User: The target is a sigma-E family RNA polymerase sigma-70 factor from Actinomycetes, possibly a single domain of it.

Target sequence: MSDRPDEGYREYVDARLPALQRLAYLLCHDRHRADDLIQEALIKLYLRWDRARAASDLHAYARTTLVRTFLSERRTNWARRVVLVDRLPDEAATTDPDAASGVAVRAALATLPPRQRAVIVLRYYSDLSVEETGQTLGCAAGTVKSQTAKGLAALRRALPDVEPNGAATTRTRS

Starting nanobody: DVQLQESGGGLVQAGGSLRLSCAASGSISRFLVMGWWRQAPGKEREFVARIAIGGLKRLADSVKGRFTISIDSAENTLALQMNRLKPEDTAVYYCFANNGDEYWGQGTQVTVSS

This is the structural model for those sequences.
Amino acid sequence: MSDRPDEGYREYVDARLPALQRLAYLLCHDRHRADDLIQEALIKLYLRWDRARAASDLHAYARTTLVRTFLSERRTNWARRVVLVDRLPDEAATTDPDAASGVAVRAALATLPPRQRAVIVLRYYSDLSVEETGQTLGCAAGTVKSQTAKGLAALRRALPDVEPNGAATTRTRS
Amino acid sequence: DVQLQESGGGLVQAGGSLRLSCAASGSISRFLVMGWWRQAPGKEREFVARIAIGGLKRLADSVKGRFTISIDSAENTLALQMNRLKPEDTAVYYCFANNGDEYWGQGTQVTVSS
Repeated sequence: MSDRPDEGYREYVDARLPALQRLAYLLCHDRHRADDLIQEALIKLYLRWDRARAASDLHAYARTTLVRTFLSERRTNWARRVVLVDRLPDEAATTDPDAASGVAVRAALATLPPRQRAVIVLRYYSDLSVEETGQTLGCAAGTVKSQTAKGLAALRRALPDVEPNGAATTRTRS
Repeated sequence: DVQLQESGGGLVQAGGSLRLSCAASGSISRFLVMGWWRQAPGKEREFVARIAIGGLKRLADSVKGRFTISIDSAENTLALQMNRLKPEDTAVYYCFANNGDEYWGQGTQVTVSS
């Protein structure tokens, strides 16, 4: 083997790895699990490089590889291991962790079922349309919409910006 | 890395309004949470408002009904509209964002005279 990997593959990884790492970290709430996910996704991308480079959008192909790898692992003990291997996300020891910390938001995301978490992250962090999200996840637009609604409802419960029985404004007349 | 720059602070009479803006390097949609904190002289820094992923908003009880938080995608800015300002709103207002790492702006002074 030459001492240089495929130059196109290496150039892509050098340019885009930080973006893929951030996405992996949002899907997994601990760094070791995110690193494992990235390594597996990069191996898959390397083995599929001819298809990946021929795709109309290489980064979308890589992102799909990452997210589908994440979801396929949820059928194994890996998803359970991710939750059990790391301690619960440490809420910041700051004066107001809900207000100041992505830790609280990431912890809330971690409470979502894996598919709902992926949908929320793709829709709102990666800024994908319903259609693009469906293509990434291999599901219909209706499924994306329903998982979005369920995911947002679950986030509202985990990030108490409204009372459990509705908005705070509905309790008091202004 | 990410840089946050606040603007829109100043001196205003009680009952008046100000609009704070926070420009972020990169896309606003790449953050888990963005928001505003404030610190009055001699006091602890306190939460004002935030928008979390999915557009989930929260405002501190002391500013509900008077302040509005929003993202302007066209301007790539986070905004805080402050109406019916009171002298106790006098503080340095800080923009905050988190994308896995925490970022803080330099702060902008808001002074509300009675």

Advisor: All structures and binding effects here are computed rather than measured, so they may be mistaken.

User: Numbering sequentially along each chain, what does N99Y in the nanobody's CDR3 do?

Advisor: Predicted binding is weaker. The binder's N99 only grazes target R22 and Y125, and with tyrosine there the nanobody has no reliable placement, so the contacts don't explain the loss. The starting design remains the incumbent.

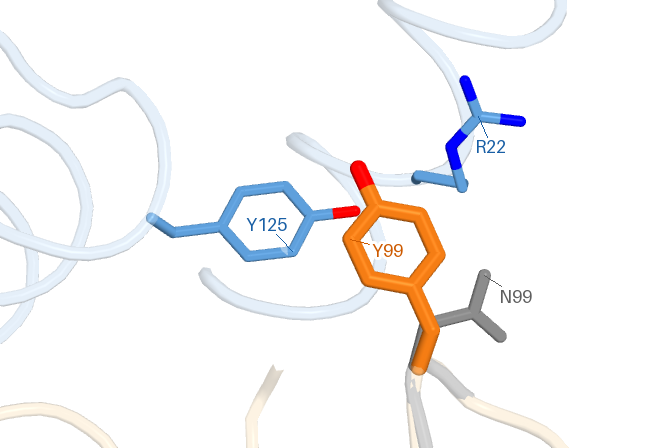
N99Y, overlaid on the earlier pose near target R22 and Y125, with the old side chain gray, the new one orange and target residues blue. Throughout, dashed lines are the polar contacts of just the one model drawn; the text follows the consensus of the predictions, so the two can differ.

User: What about V33S, R58K and E102G together?

Advisor: Predicted affinity decreases. In the incumbent, CDR1's V33 rests against target V105, CDR2's R58 brushes target D98, P160 and D161, and CDR3's E102 skims target A100. Serine may give up a useful hydrophobic contact, but the variant's placement is uncertain and no mutation can be singled out.

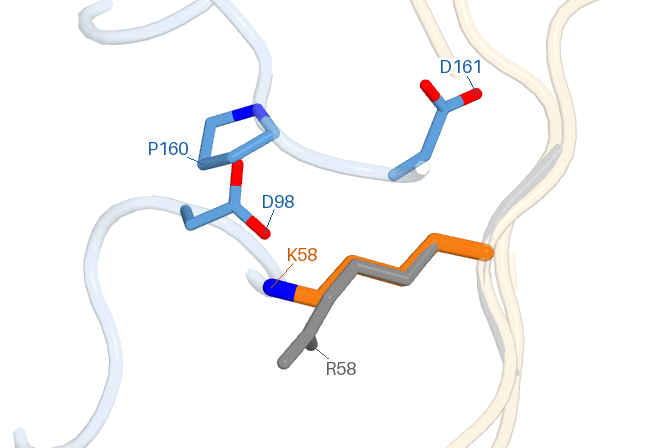
R58K, overlaid on the earlier pose near target D98, P160 and D161.

User: And V33L alone?

Advisor: The modelled interaction gets weaker, with no dependable pose. Leucine is hydrophobic like valine but reaches further, so the spot against target V105 may suit a compact side chain.

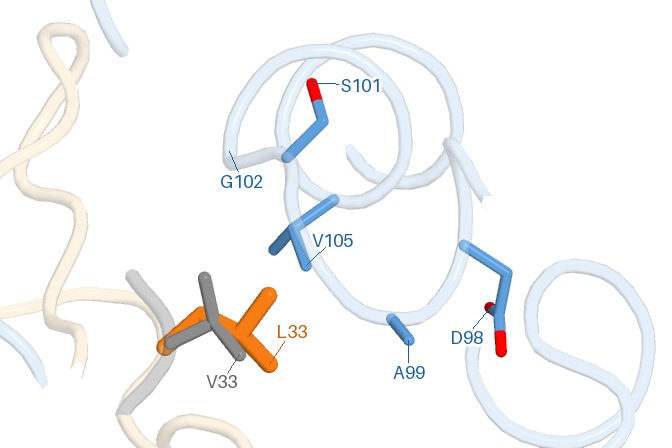
V33L, overlaid on the earlier pose near target D98, A99, S101, G102 and V105.

User: How does a variant with L32M, A52E and F96Y fare?

Advisor: Its predicted binding is weaker. Originally, CDR1's L32 packs against target L26, V105 and R106, CDR2's A52 lies at the edge of target V105 and L159, and CDR3's F96 leans on target A100 and S101. A glutamate beside hydrophobic residues could be costly, though with three mutations and no clear pose that is a guess.

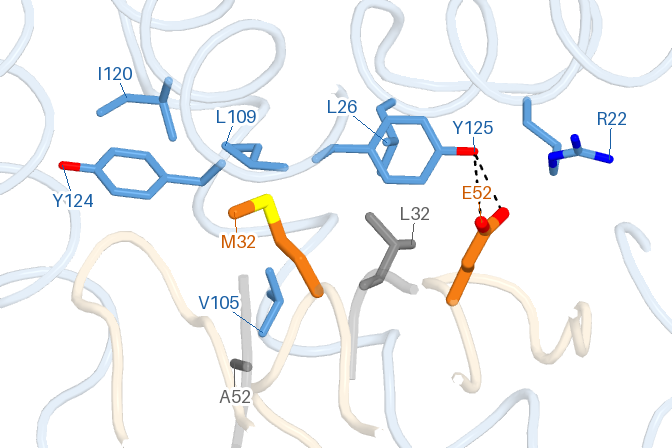
L32M and A52E, with target R22, L26, V105, L109, I120, Y124 and Y125.

User: What happens with G54N in CDR2?

Advisor: Predicted affinity decreases, leaving the starting design as the incumbent. The binder's G54 lightly touches target Y124 and L152, and the variant has no settled position. Perhaps the loop needs glycine's flexibility or lacks room for a side chain.

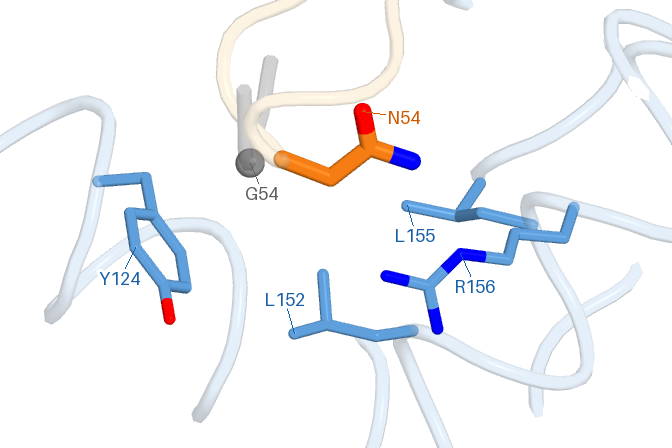
G54N, overlaid on the earlier pose near target Y124, L152, L155 and R156.

User: Suppose N99Y is combined with R30G and G55N?

Advisor: Predicted binding is much stronger, and this becomes the incumbent. The pose shifts, and the binder's Y99 forms a backbone hydrogen bond with target Y125, which N99 only grazed. In CDR1, R30 brushed target Y125, and G30 brushes both Y124 and Y125. In CDR2, N55 lightly meets target Y124, where G55 had no steady contact. The binder's L32 loses its packing on target R106.

Since N99Y alone lowers predicted affinity, the gain needs one or both of the other mutations. Removing the long arginine may let the loops settle differently, but no variant isolates that.

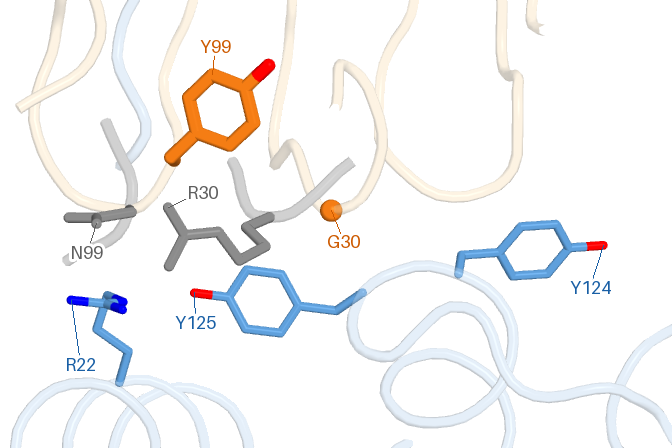
N99Y and R30G, with target R22, Y124 and Y125.

User: On that incumbent, what does L32K do?

Advisor: The modelled interaction gets far weaker. The binder's L32 now sits against target L26, V105 and Y125, a largely hydrophobic patch that would offer little to a charged lysine. No trustworthy pose emerges to confirm that reading.

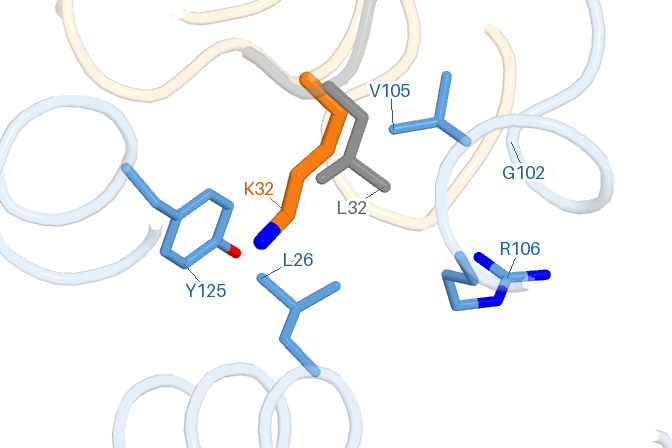
L32K, overlaid on the earlier pose near target L26, G102, V105, R106 and Y125.

User: And L32Y?

Advisor: Predicted affinity decreases. The tyrosine keeps target L26 and V105 and reaches G102 and R106, but leaves Y125. As the pose shifts, the binder's I53 comes away from target I120 and Y124, and its Y99 loses the backbone hydrogen bond to target Y125. The larger ring seems to fit only at the expense of contacts elsewhere.

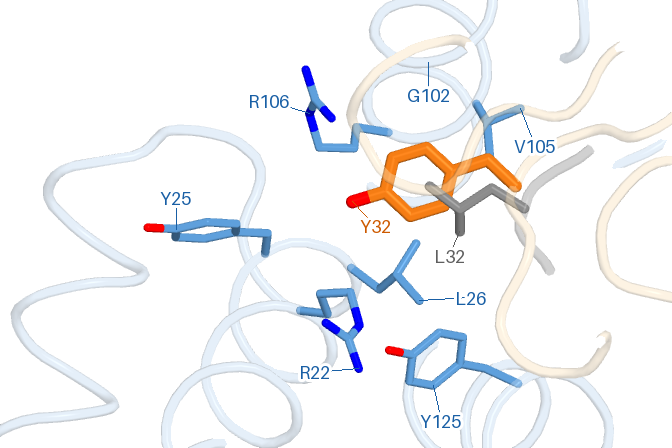
L32Y, with target R22, Y25, L26, G102, V105, R106 and Y125.

User: What about L32F?

Advisor: Predicted binding is much weaker, and the nanobody's placement becomes unclear. Hydrophobicity alone appears insufficient against target L26, V105 and Y125, and both aromatic variants suggest that a ring is the wrong shape. The contacts don't say why phenylalanine fares worse than tyrosine. L32 stays.

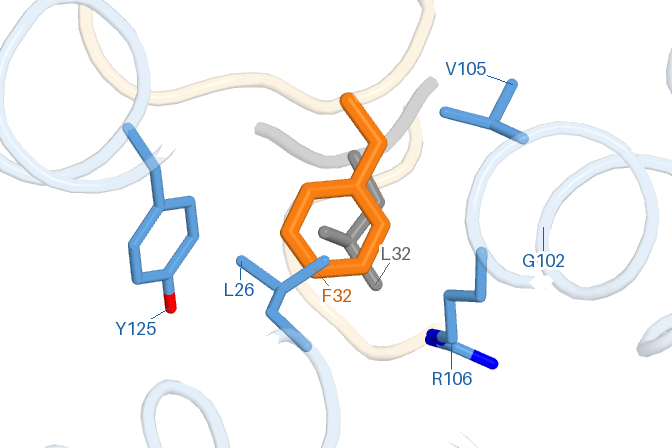
L32F, with target L26, G102, V105, R106 and Y125.

User: What does E102V in CDR3 change?

Advisor: Predicted affinity increases, and the mutation is carried forward. The binder's glutamate only skimmed target A100 and S101, whereas valine packs against A100. A small nonpolar side chain probably suits alanine's methyl group better than a charged one does.

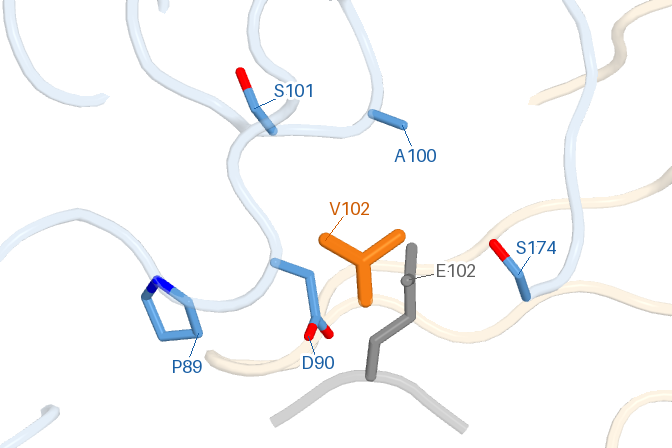
E102V, with target P89, D90, A100, S101 and S174.

User: How about S29D in CDR1?

Advisor: The modelled interaction weakens sharply. The binder's S29 lies against target D127 and hydrogen-bonds to it. Aspartate puts a negative charge beside another, so repulsion is the likely cause. The pose shifts and the binder's Y99 gains a backbone hydrogen bond with target R22, which apparently doesn't compensate.

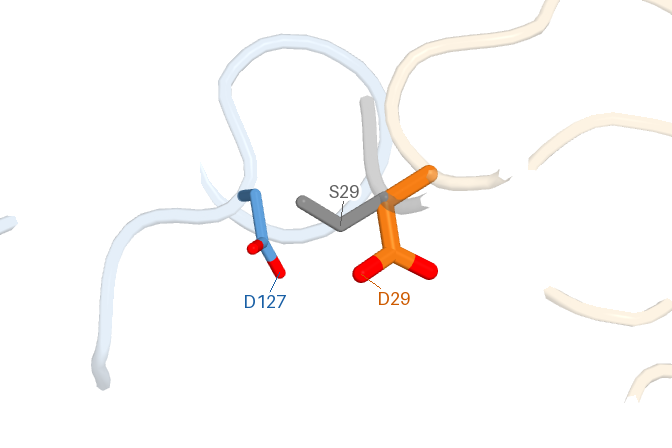
S29D, with target D127.

User: What comes of V33I, G54I and Y99D together?

Advisor: Predicted binding is far weaker. In the incumbent, V33 packs against target A100, G54 grazes target Y124 and L152, and Y99 has its backbone hydrogen bond with target Y125. Enlarging binder positions 33 and 54 echoes earlier losses, but without a credible pose the blame can't be divided.

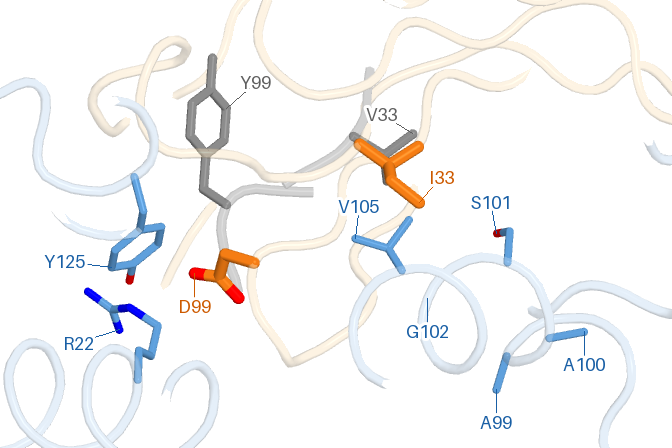
V33I and Y99D, with target R22, A99, A100, S101, G102, V105 and Y125.

User: And F96S in CDR3?

Advisor: The modelled interaction gets stronger, making this the incumbent. The binder's F96 packed against target A99 and A100, while serine hardly reaches A100. However, the pose shifts, and the framework's W37 gains packing on target A100. Removing the ring may let this target loop settle against the nanobody, so a lost contact need not be a net loss.

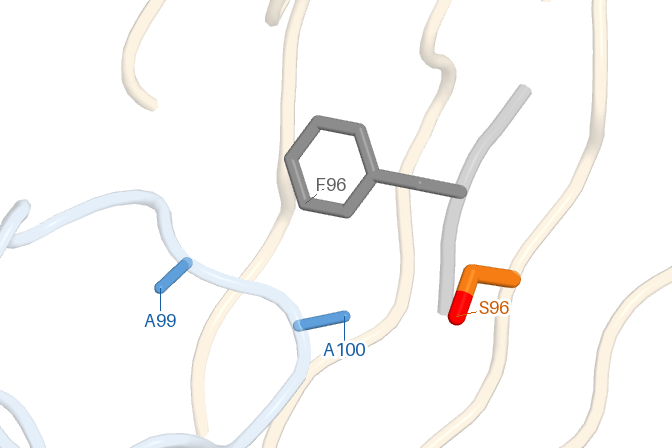
F96S, with target A99 and A100.

User: What if R50K, L56Y and Y99F are made at once?

Advisor: Predicted affinity decreases steeply, and the nanobody binds in a different modelled pose. In CDR2, R50 only brushed target L159, while K50 forms a salt bridge with target D127. The binder's L56 packed against target L155, R156 and L159, but Y56 moves to target R22 and Y125.

The binder's F99 gives up the bond with target Y125, packs against target L152, L155, R156, L159 and V162, and makes a backbone hydrogen bond with R156. Positions 56 and 99 roughly trade sites. These contacts look attractive individually, but the arrangement seems to fit less well, and no one mutation can be blamed.

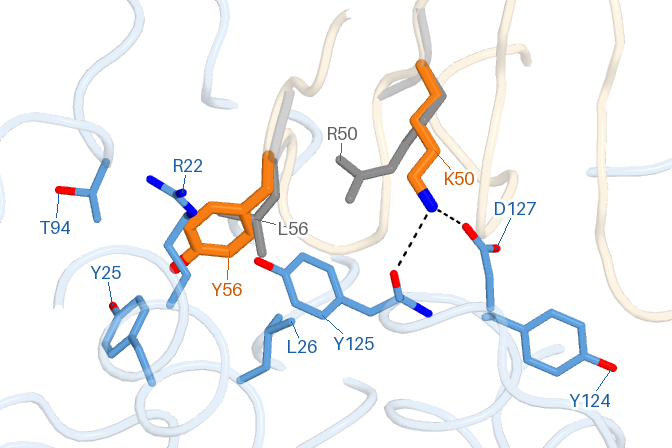
L56Y and R50K, with the old binder overlaid on the new pose, near target R22, Y25, L26, T94, Y124, Y125 and D127.

User: How do S29K, L32I and S96L do together?

Advisor: Predicted binding is essentially unchanged, so the incumbent stays. The binder's K29 packs against target D127 in place of serine's hydrogen bond. Its I32 keeps target L26 and V105 and exchanges R106 for Y125, while its L96 presses on target A100, which serine only grazed. Meanwhile, binder V33 loses target V105, and binder V102 and W104 lose target A100. Gains and losses may cancel.

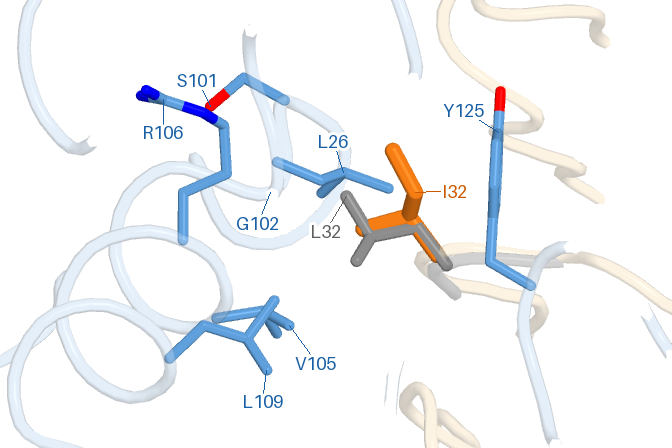
L32I, with target L26, S101, G102, V105, R106, L109 and Y125.

User: What about R58G, Y99Q and G100F?

Advisor: The modelled interaction gets weaker. The binder's R58 had a salt bridge with target D98 and packed against D161, whereas glycine just brushes target D161 and V162. In CDR3, Q99 makes its backbone hydrogen bond with target R106 instead of Y125. The binder's F100 packs against target R22, Y25 and R106, where glycine grazed R22 and Y125.

The pose shifts, bringing binder V33 onto target S101 and moving binder W37 from target A100 to P97 and D98. Binder S29 loses its hydrogen bond to target D127, and binder A52 leaves target V105. The lost polar anchors may outweigh the new packing, though the mutations can't be separated.

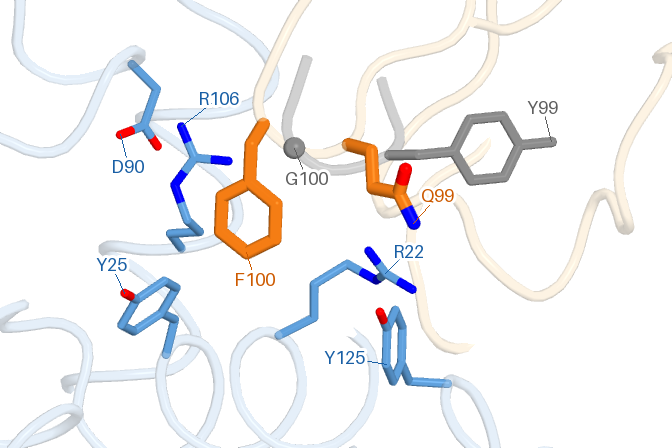
G100F and Y99Q, with the old binder overlaid on the new pose, near target R22, Y25, D90, R106 and Y125.

User: Which design is best overall?

Advisor: The one carrying R30G, G55N, F96S, N99Y and E102V. Its predicted binding is much stronger than the starting design's, and its interface is modelled with confidence.

Final sequence: DVQLQESGGGLVQAGGSLRLSCAASGSISGFLVMGWWRQAPGKEREFVARIAIGNLKRLADSVKGRFTISIDSAENTLALQMNRLKPEDTAVYYCSANYGDVYWGQGTQVTVSS

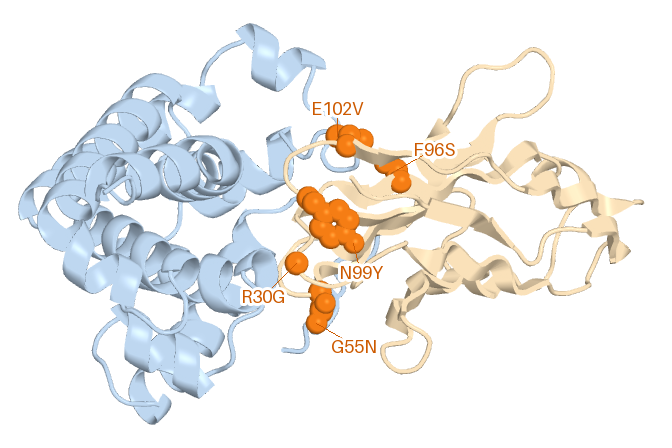
The final complex, with the target pale blue, the binder pale orange and side chains that differ from the start as orange spheres.

User: What does this target want from a binder?

Advisor: The predictions favor modestly sized aliphatic side chains against its helices. Binder L32 covers target L26, V105 and R106, with isoleucine tolerated in one combination, and binder V33 and A52 also meet V105. Binder I53 lies against target L109, I120, Y124 and Y125, and binder L56 against target L155, R156 and L159.

At the target's loop around A99 and A100, they favor nonpolar packing from binder W37, V102 and W104, with serine preferred to phenylalanine at binder position 96. Binder N98 hydrogen-bonds to the backbone of target A100 and S101.

The favored design also pairs the target's acidic residues with donors or positive charges: binder S29 with target D127, binder R58 with target D98, and framework K64 with target E163. Binder Y99 adds its backbone hydrogen bond with target Y125, but is favored only in combination with R30G and G55N.

On the binder, the predictions argue against a negative charge at 29, lysine or aromatic rings at 32, extra bulk at 33, and replacing glycine at 54.